Side-chain changes in a minibinder against a death-on-curing toxin

The target was a bacterial death-on-curing family toxin from a type II toxin-antitoxin system: MTEPRWVSRRALQLLHLESLTEFGGAEGMRDEGLLDSAMARPRNLHAYEGETDLCRLAAAYAAGIVRNHPFVDGNKRAGLTAAGVFLMLNGLDLVADQAEAAVAVLDLAAGELPEAEFAAWLRDNTRLRG

The starting binder had 71 residues: MDLEKELSTFFGKLLLRVGLRAFKKYKEFLKENGLKQPGVTPDMSEDERFDEFANRFLQGELTDEEYEAVK

Computed backbone of the complex, before any changes:
């Protein structure tokens, strides 16, 4: 089995900065360590718990970022971006209904949707890259 | 807050805009330094070259110098 392709922290930060330019929000990082911790979670699930489900790993990216809140603004957008980029790097396209995605991310951030259920939602809304 | 609207234009447009801007800067960096793009062959299309660059960028495979050039 091939090692998953992991998301670059620096690439995520650039994507996040651009999203702030386009959609608004204050620039800045609240804590670099919180971002590092969030970005490490999927790798740790894979390495130490044997997780191989790409949607579960993508959900760990999203949950880590929205819960750790490493940025001043736009943490929900950043979380979804990290999940989407991870899936794309590993051969899957996230093609979710926009309103449904907004609800799912809000519920994840509020603790109303468990991480595993967010993974199921990702699975239902991804396709093989074609 | 208008989260639904932000997500509606967010992922596809954001990723493409950042990637194309970064790739343009990357090509200028290569030209200025007399370098060739790693991992490509002369018969690759521009789209294939972009995809190769984007994968390296998103996976953190750019050097510090390359990252500063595209930042």
């Amino acid at each position: 089995m091939t090692e998953p392709r992991w998301v670059s922290r620096r690439a995520l930060q650039l994507l996040h900065l651009e999203s702030l330019t386009e959609f608004g929000g204050a620039e800045g990082m609240r804590d670099e360590g919180l971002l590092d911790s969030a970005m490490a979670r999927p790798r740790n699930l894979h390495a130490y718990e044997g997780e191989t489900d790409l949607c579960r790993l993508a959900a760990a990216y999203a949950a880590g970022i929205v819960r750790n809140h490493p940025f001043v603004d736009g943490n929900k957008r950043a979380g979804l971006t990290a999940a989407g980029v991870f899936l794309m790097l590993n051969g899957l396209d996230l093609v979710a209904d926009q309103a449904e995605a907004a609800v799912a991310v809000l519920d994840l951030a509020a603790g109303e949707l468990p991480e595993a259920e967010f993974a199921a939602w990702l699975r239902d809304n991804t396709r093989l890259r074609g | 807050m208008d989260l639904e609207k932000e997500l509606s234009t967010f992922f596809g447009k954001l990723l493409l805009r950042v990637g194309l801007r970064a790739f343009k800067k990357y090509k200028e960096f290569l030209k200025e330094n007399g370098l060739k793009q790693p991992g490509v062959t002369p018969d690759m299309s521009e789209d294939e070259r972009f995809d190769e660059f984007a994968n390296r960028f998103l996976q953190g495979e750019l050097t510090d110098e390359e990252y500063e050039a595209v930042k």

The site combined a hydrophobic surface, including target Leu14, Leu15, Val85, Met88 and Leu89, with charged neighbours. The binder's first helix lay along target Leu15, Glu18 and Glu22, its second reached Ser8 and Leu89, and its third faced Arg10.

All the structures and outcomes here were computed, and none was measured in an assay. Each mutant was made from the best design so far, the reference, and its changes were kept only if it outranked that design.

We begin with E4D+L58R. Binder Glu4 had no steady partner, while Leu58 rested against target Val85 and Leu89 and shared a backbone hydrogen bond with Ser8. The pair was predicted to impair binding severely. No reliable complex emerged. A charge on that hydrophobic patch was the likely problem, although the changes were not separated.

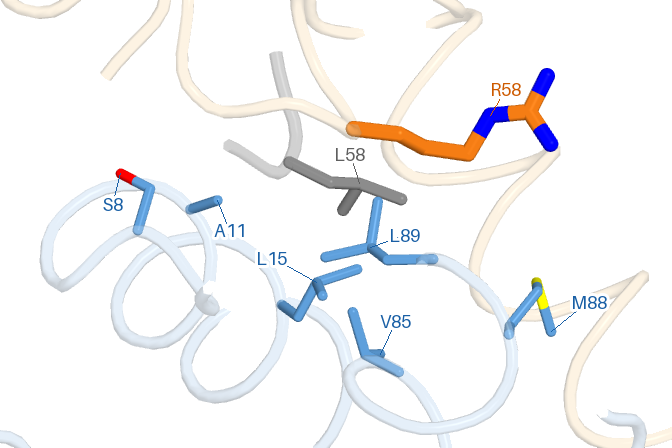
L58R near target Ser8, Val85 and Leu89, with the old side chain gray, the new one orange and target residues blue. The close-ups each come from a single predicted structure, whose polar contacts are dashed; the discussion ignores those that don't recur across predictions.

Next came L62E, at a binder loop leucine that only grazed target Arg10. The computed verdict was neutral for binding. Glu62 gained a salt bridge and a backbone hydrogen bond with Arg10, but binder Arg17 lost its bridge to target Glu18, perhaps cancelling the benefit.

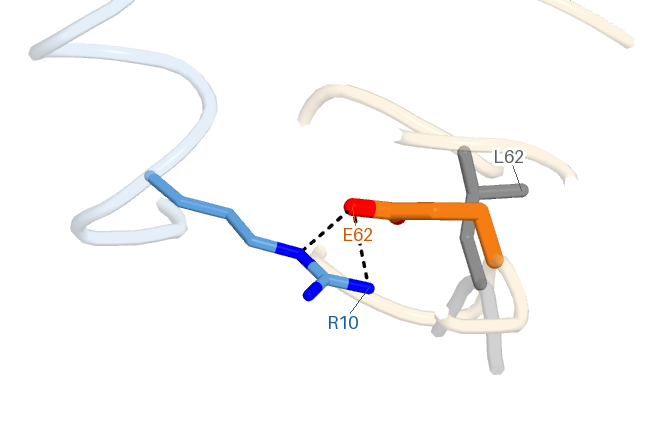
L62E beside target Arg10.

N55I+L58W changed two residues in the second helix: Asn55, which brushed target Leu89, and Leu58, which lay on Val85 and Leu89. The prediction was a loss in affinity. The binder could not be placed with confidence, possibly because tryptophan was too bulky there.

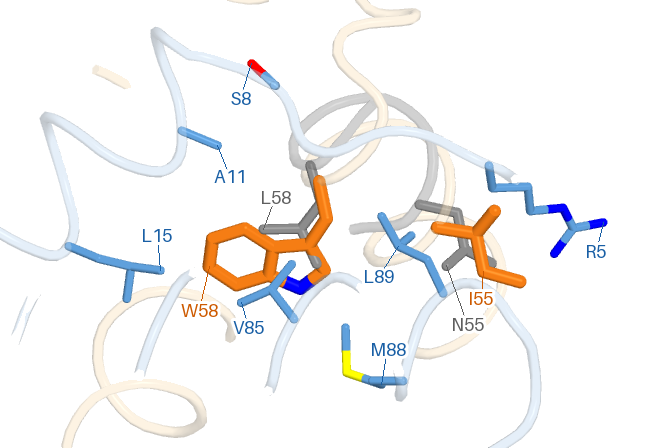
N55I+L58W near target Ser8, Val85 and Leu89.

L3W+R17Y replaced binder Leu3, which had no lasting contact, and Arg17, which bridged target Glu18 and Glu22. This mutant was expected to be less able to bind. Its position was uncertain, but tyrosine could not supply a positive charge for those glutamates, which may have contributed.

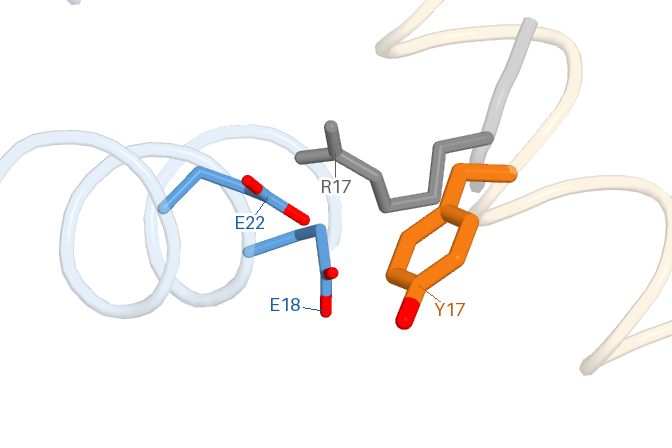
R17Y facing target Glu18 and Glu22.

L15Y altered a first-helix leucine nestled against target Leu15 and Met88. Our model estimated that it diminished binding. There was no dependable structure to inspect, though a larger ring with a polar tip plausibly suited this greasy spot poorly.

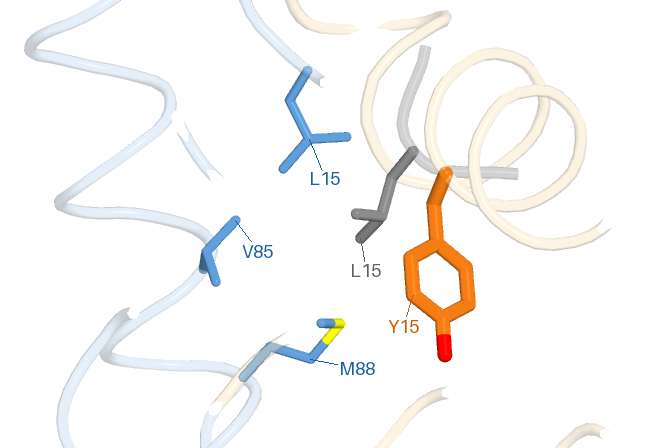
L15Y among target Leu15, Val85 and Met88.

In L14T+F57V, the binder's leucine had touched target Leu15, Glu18 and Ser19, and its phenylalanine Ala11 and Leu14. Adding the pair made predicted binding weaker. No convincing arrangement was found. Both side chains shrank, so lost hydrophobic coverage was a reasonable suspect.

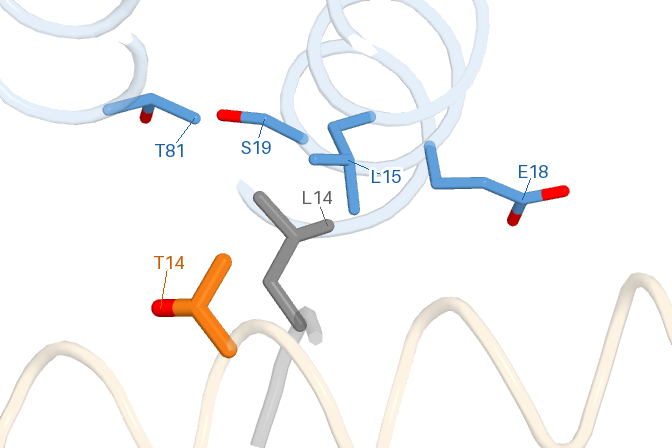
L14T near target Leu15, Glu18 and Ser19.

Y67D replaced a third-helix tyrosine lying against target Arg10 and Leu14. By the calculation, it probably impaired binding. The complex was unresolved, but the result suggested that an acid near Arg10 could not stand in for the ring.

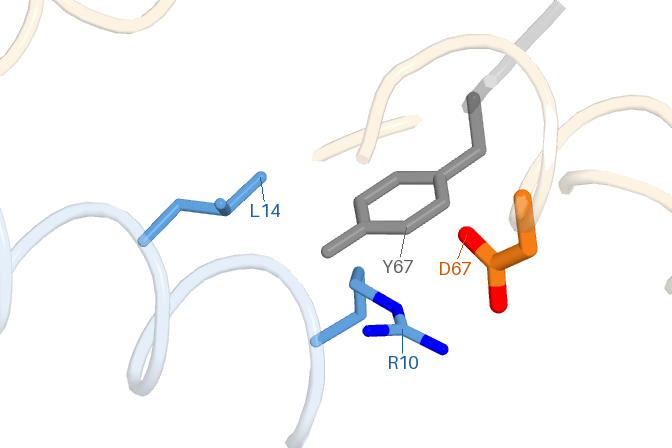
Y67D beside target Arg10 and Leu14.

L15S+F57Y changed the binder leucine on target Leu15 and Met88, along with the phenylalanine on Ala11 and Leu14. The modelled verdict was destabilizing for binding. No trustworthy pose resulted. Each change brought a hydroxyl to a nonpolar surface, and either could have been responsible.

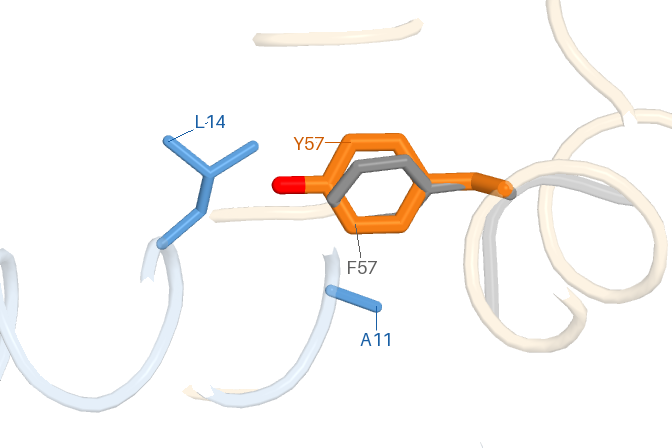
F57Y beside target Ala11 and Leu14.

L14V+Q59V involved the binder leucine over target Leu15, Glu18 and Ser19, and a second-helix glutamine against Arg5 and Leu89. Predicted affinity was about level with the reference. Binder Val14 retained only Glu18, while Val59 kept both partners, so these positions appeared to tolerate valine, at least together.

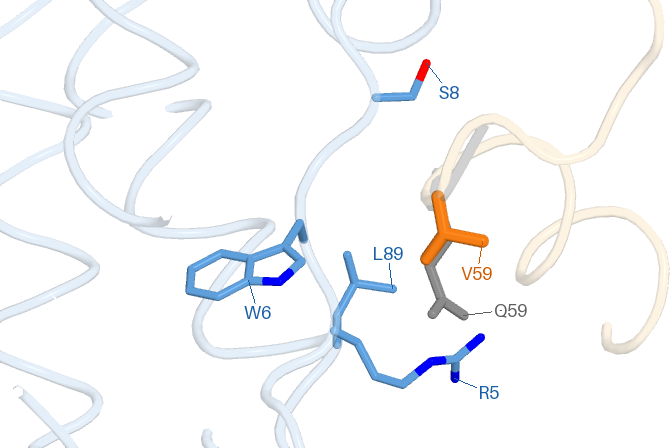
Q59V near target Arg5 and Leu89.

In F10L+D64E, binder Phe10 had leaned on target Phe23, and Asp64 had formed a salt bridge with Arg10. The mutant was predicted to bind less well. Without a credible structure, contacts could not tell us whether the missing ring or the longer acid mattered.

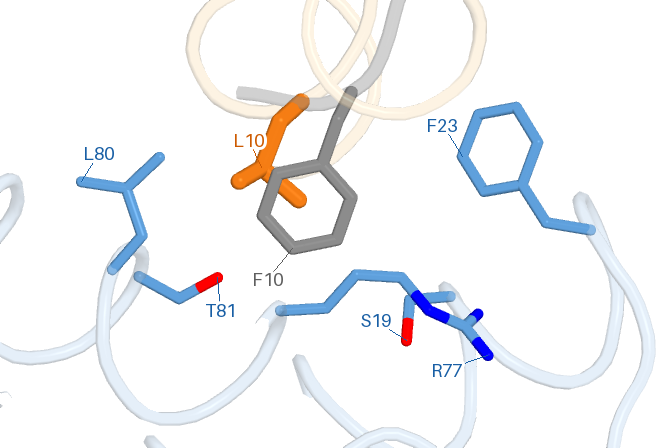
F10L near target Phe23, Leu80 and Thr81.

K71E reversed the charge of the binder's terminal residue, which had touched target Leu14. Our model estimated that it boosted binding. Glu71 formed a salt bridge with target Arg10, probably replacing repulsion with attraction. This mutant became the reference.

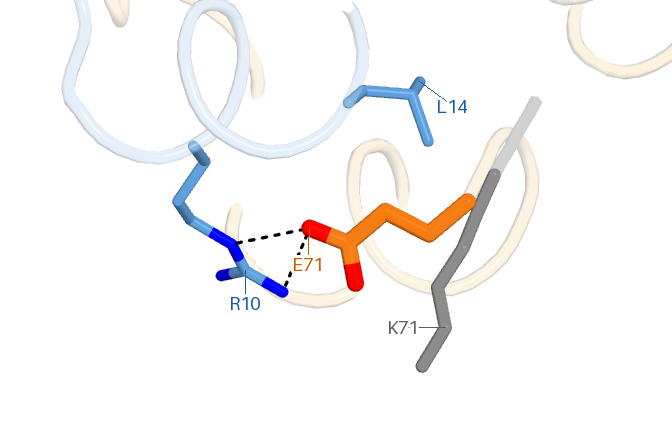
K71E beside target Arg10 and Leu14.

On that background, L58W alone replaced the leucine seated on target Val85 and Leu89. Computed binding became weaker. Trp58 preserved the backbone bond to target Ser8 and the contact with Leu89, but left Val85 for Ala11 and Leu15. Fit apparently counted for more than reaching extra neighbours.

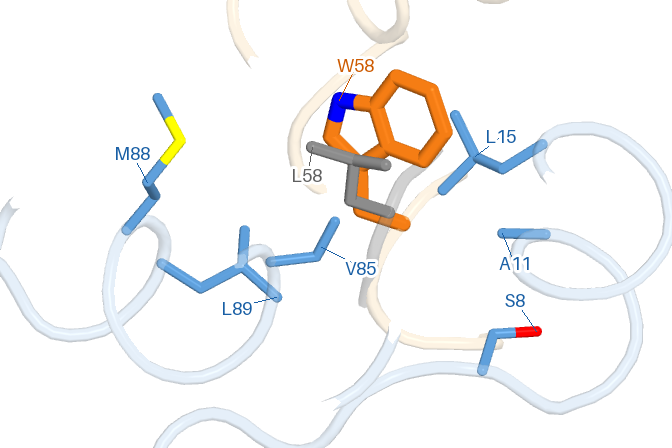
L58W among target Ala11, Leu15, Val85 and Leu89.

Y67S removed the binder ring that now rested only on target Arg10. It was predicted to impair binding. Ser67 still touched Arg10 and even hydrogen-bonded to it, suggesting that the broad aromatic face had been worth more than a small polar contact.

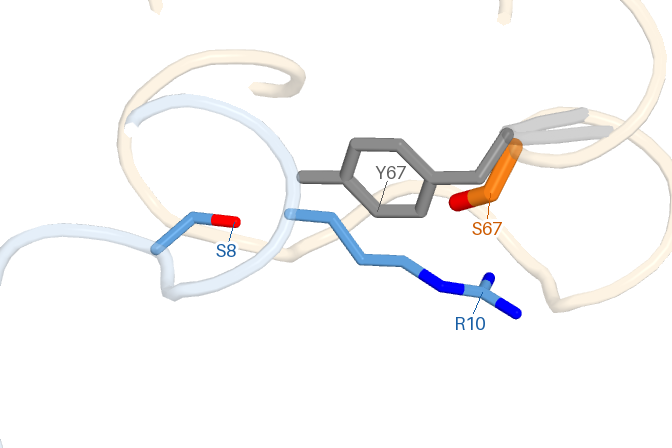
Y67S near target Ser8 and Arg10.

L14N+G60E changed the binder leucine spanning target Leu15, Glu18 and Ser19, and a loop glycine that scarcely reached Ser8. The calculation judged it destabilizing for binding. Asn14 kept only Glu18, while Glu60 hydrogen-bonded to target Ser8 and touched Arg10. Valine at position 14 had shed the same contacts without evident cost, so asparagine's polarity, its poor fit in helices or the loss of a flexible glycine seemed likelier explanations.

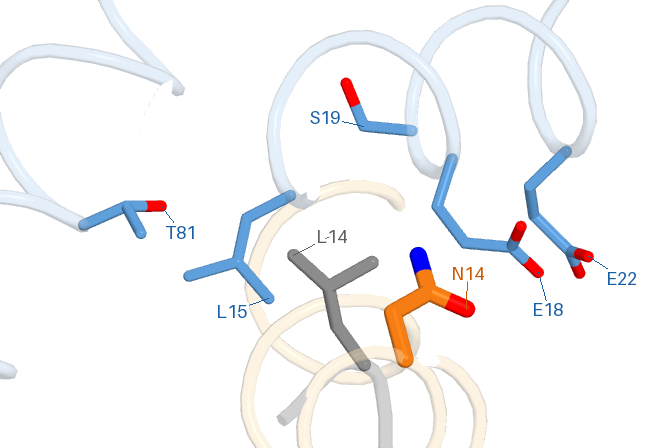
L14N near target Leu15, Glu18 and Ser19.

F11I replaced a first-helix phenylalanine that, in this reference, sat against target Gly84 and Val85. The prediction was a gain in affinity. Ile11 stayed on Gly84, and backbone hydrogen bonds appeared from binder Leu7 to target Ala96 and from binder Ser8 to target Leu94. The smaller side chain may have let the preceding loop settle alongside the target's strand. F11I joined K71E in the reference.

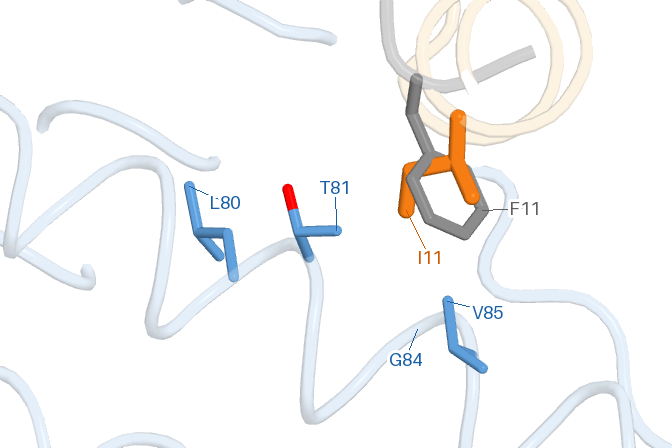
F11I among target Leu80, Thr81, Gly84 and Val85.

Y67D was then made in this reference, where the tyrosine still lay on target Arg10. It was expected to leave the binder far less able to bind. Asp67 made a salt bridge with Arg10, but binder Asp64 lost its own, and some packing on target Leu14 and Leu15 disappeared. The ring had seemingly been traded for an acid competing for an already occupied arginine.

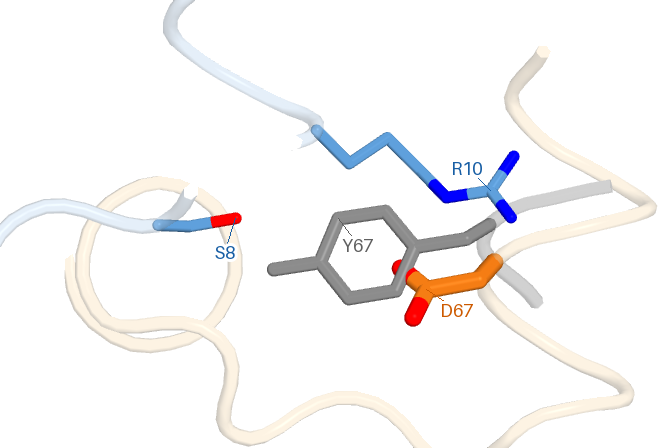
Y67D near target Ser8 and Arg10.

E6K+L7Y altered the binder's opening loop. Glu6 had skimmed target Val95, Ala96 and Gln98, while Leu7 had touched Leu94 and bonded through its backbone to Ala96. Our model estimated that the pair greatly boosted binding. Lys6 lay against target Arg129 with a backbone hydrogen bond, despite their like charges, and Tyr7 reached Met88. Binder Thr9 gained target Asp93, and binder Phe10 left Phe23 for Leu80 and Leu94, although the earlier backbone bonds to Leu94 and Ala96 were gone. This repacking probably underlay the gain, but neither change could be credited alone. Both entered the reference.

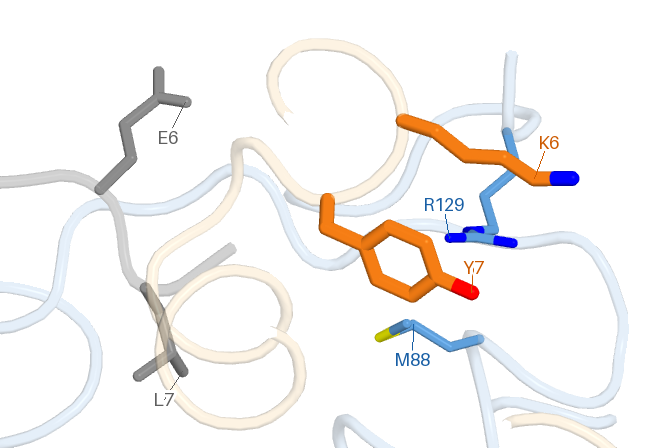
E6K+L7Y near target Met88 and Arg129, with the old binder laid onto the new pose.

Q59S shortened the binder glutamine lying against target Arg5 and Leu89. Predicted binding was hardly different. Ser59 hydrogen-bonded to Arg5 and kept Leu89, and binder Glu61 gained a salt bridge to Arg5, while Ile11 lost target Val85. The contacts did not clearly explain the tie, and the change was not kept.

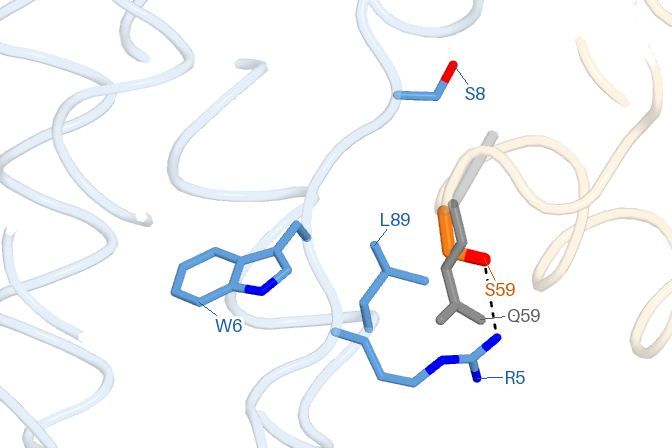
Q59S near target Arg5 and Leu89.

The best design overall carried E6K+L7Y+F11I+K71E and was predicted to bind far better than the start: MDLEKKYSTFIGKLLLRVGLRAFKKYKEFLKENGLKQPGVTPDMSEDERFDEFANRFLQGELTDEEYEAVE

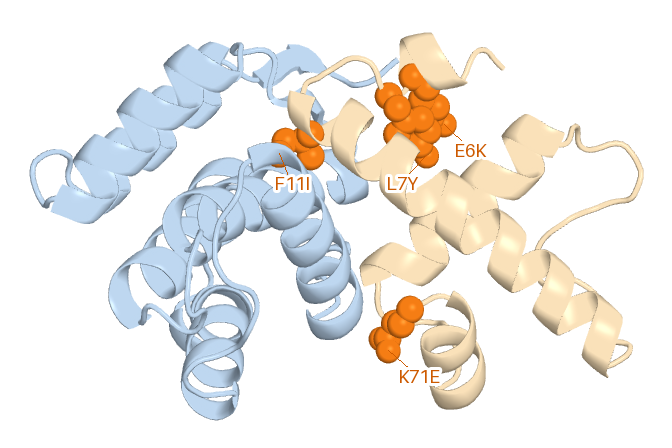
The final complex, with the target pale blue, the binder pale orange and side chains that differ from the start as orange spheres.

So what did this target want from a binder? The predictions favored a hydrophobic centre of moderate-sized side chains: binder Ile11 against target Gly84 and Val85, Leu15 against target Leu15 and Met88, and Leu58 against Val85 and Leu89. Binder Phe10 and Phe57 extended that surface, though each was changed only in combination. In the opening loop, Lys6 and Tyr7 were favored as a pair, while positions 59 and 62 appeared tolerant.

Around that centre, the favored design set binder Arg17 and Arg21 against the target's glutamates, and surrounded target Arg10 with two acids, Asp64 and Glu71, and the ring of Tyr67. The predictions argued against bulky or polar replacements for the leucines at binder positions 15 and 58, and against giving up the ring at 67, even for a new hydrogen bond or salt bridge.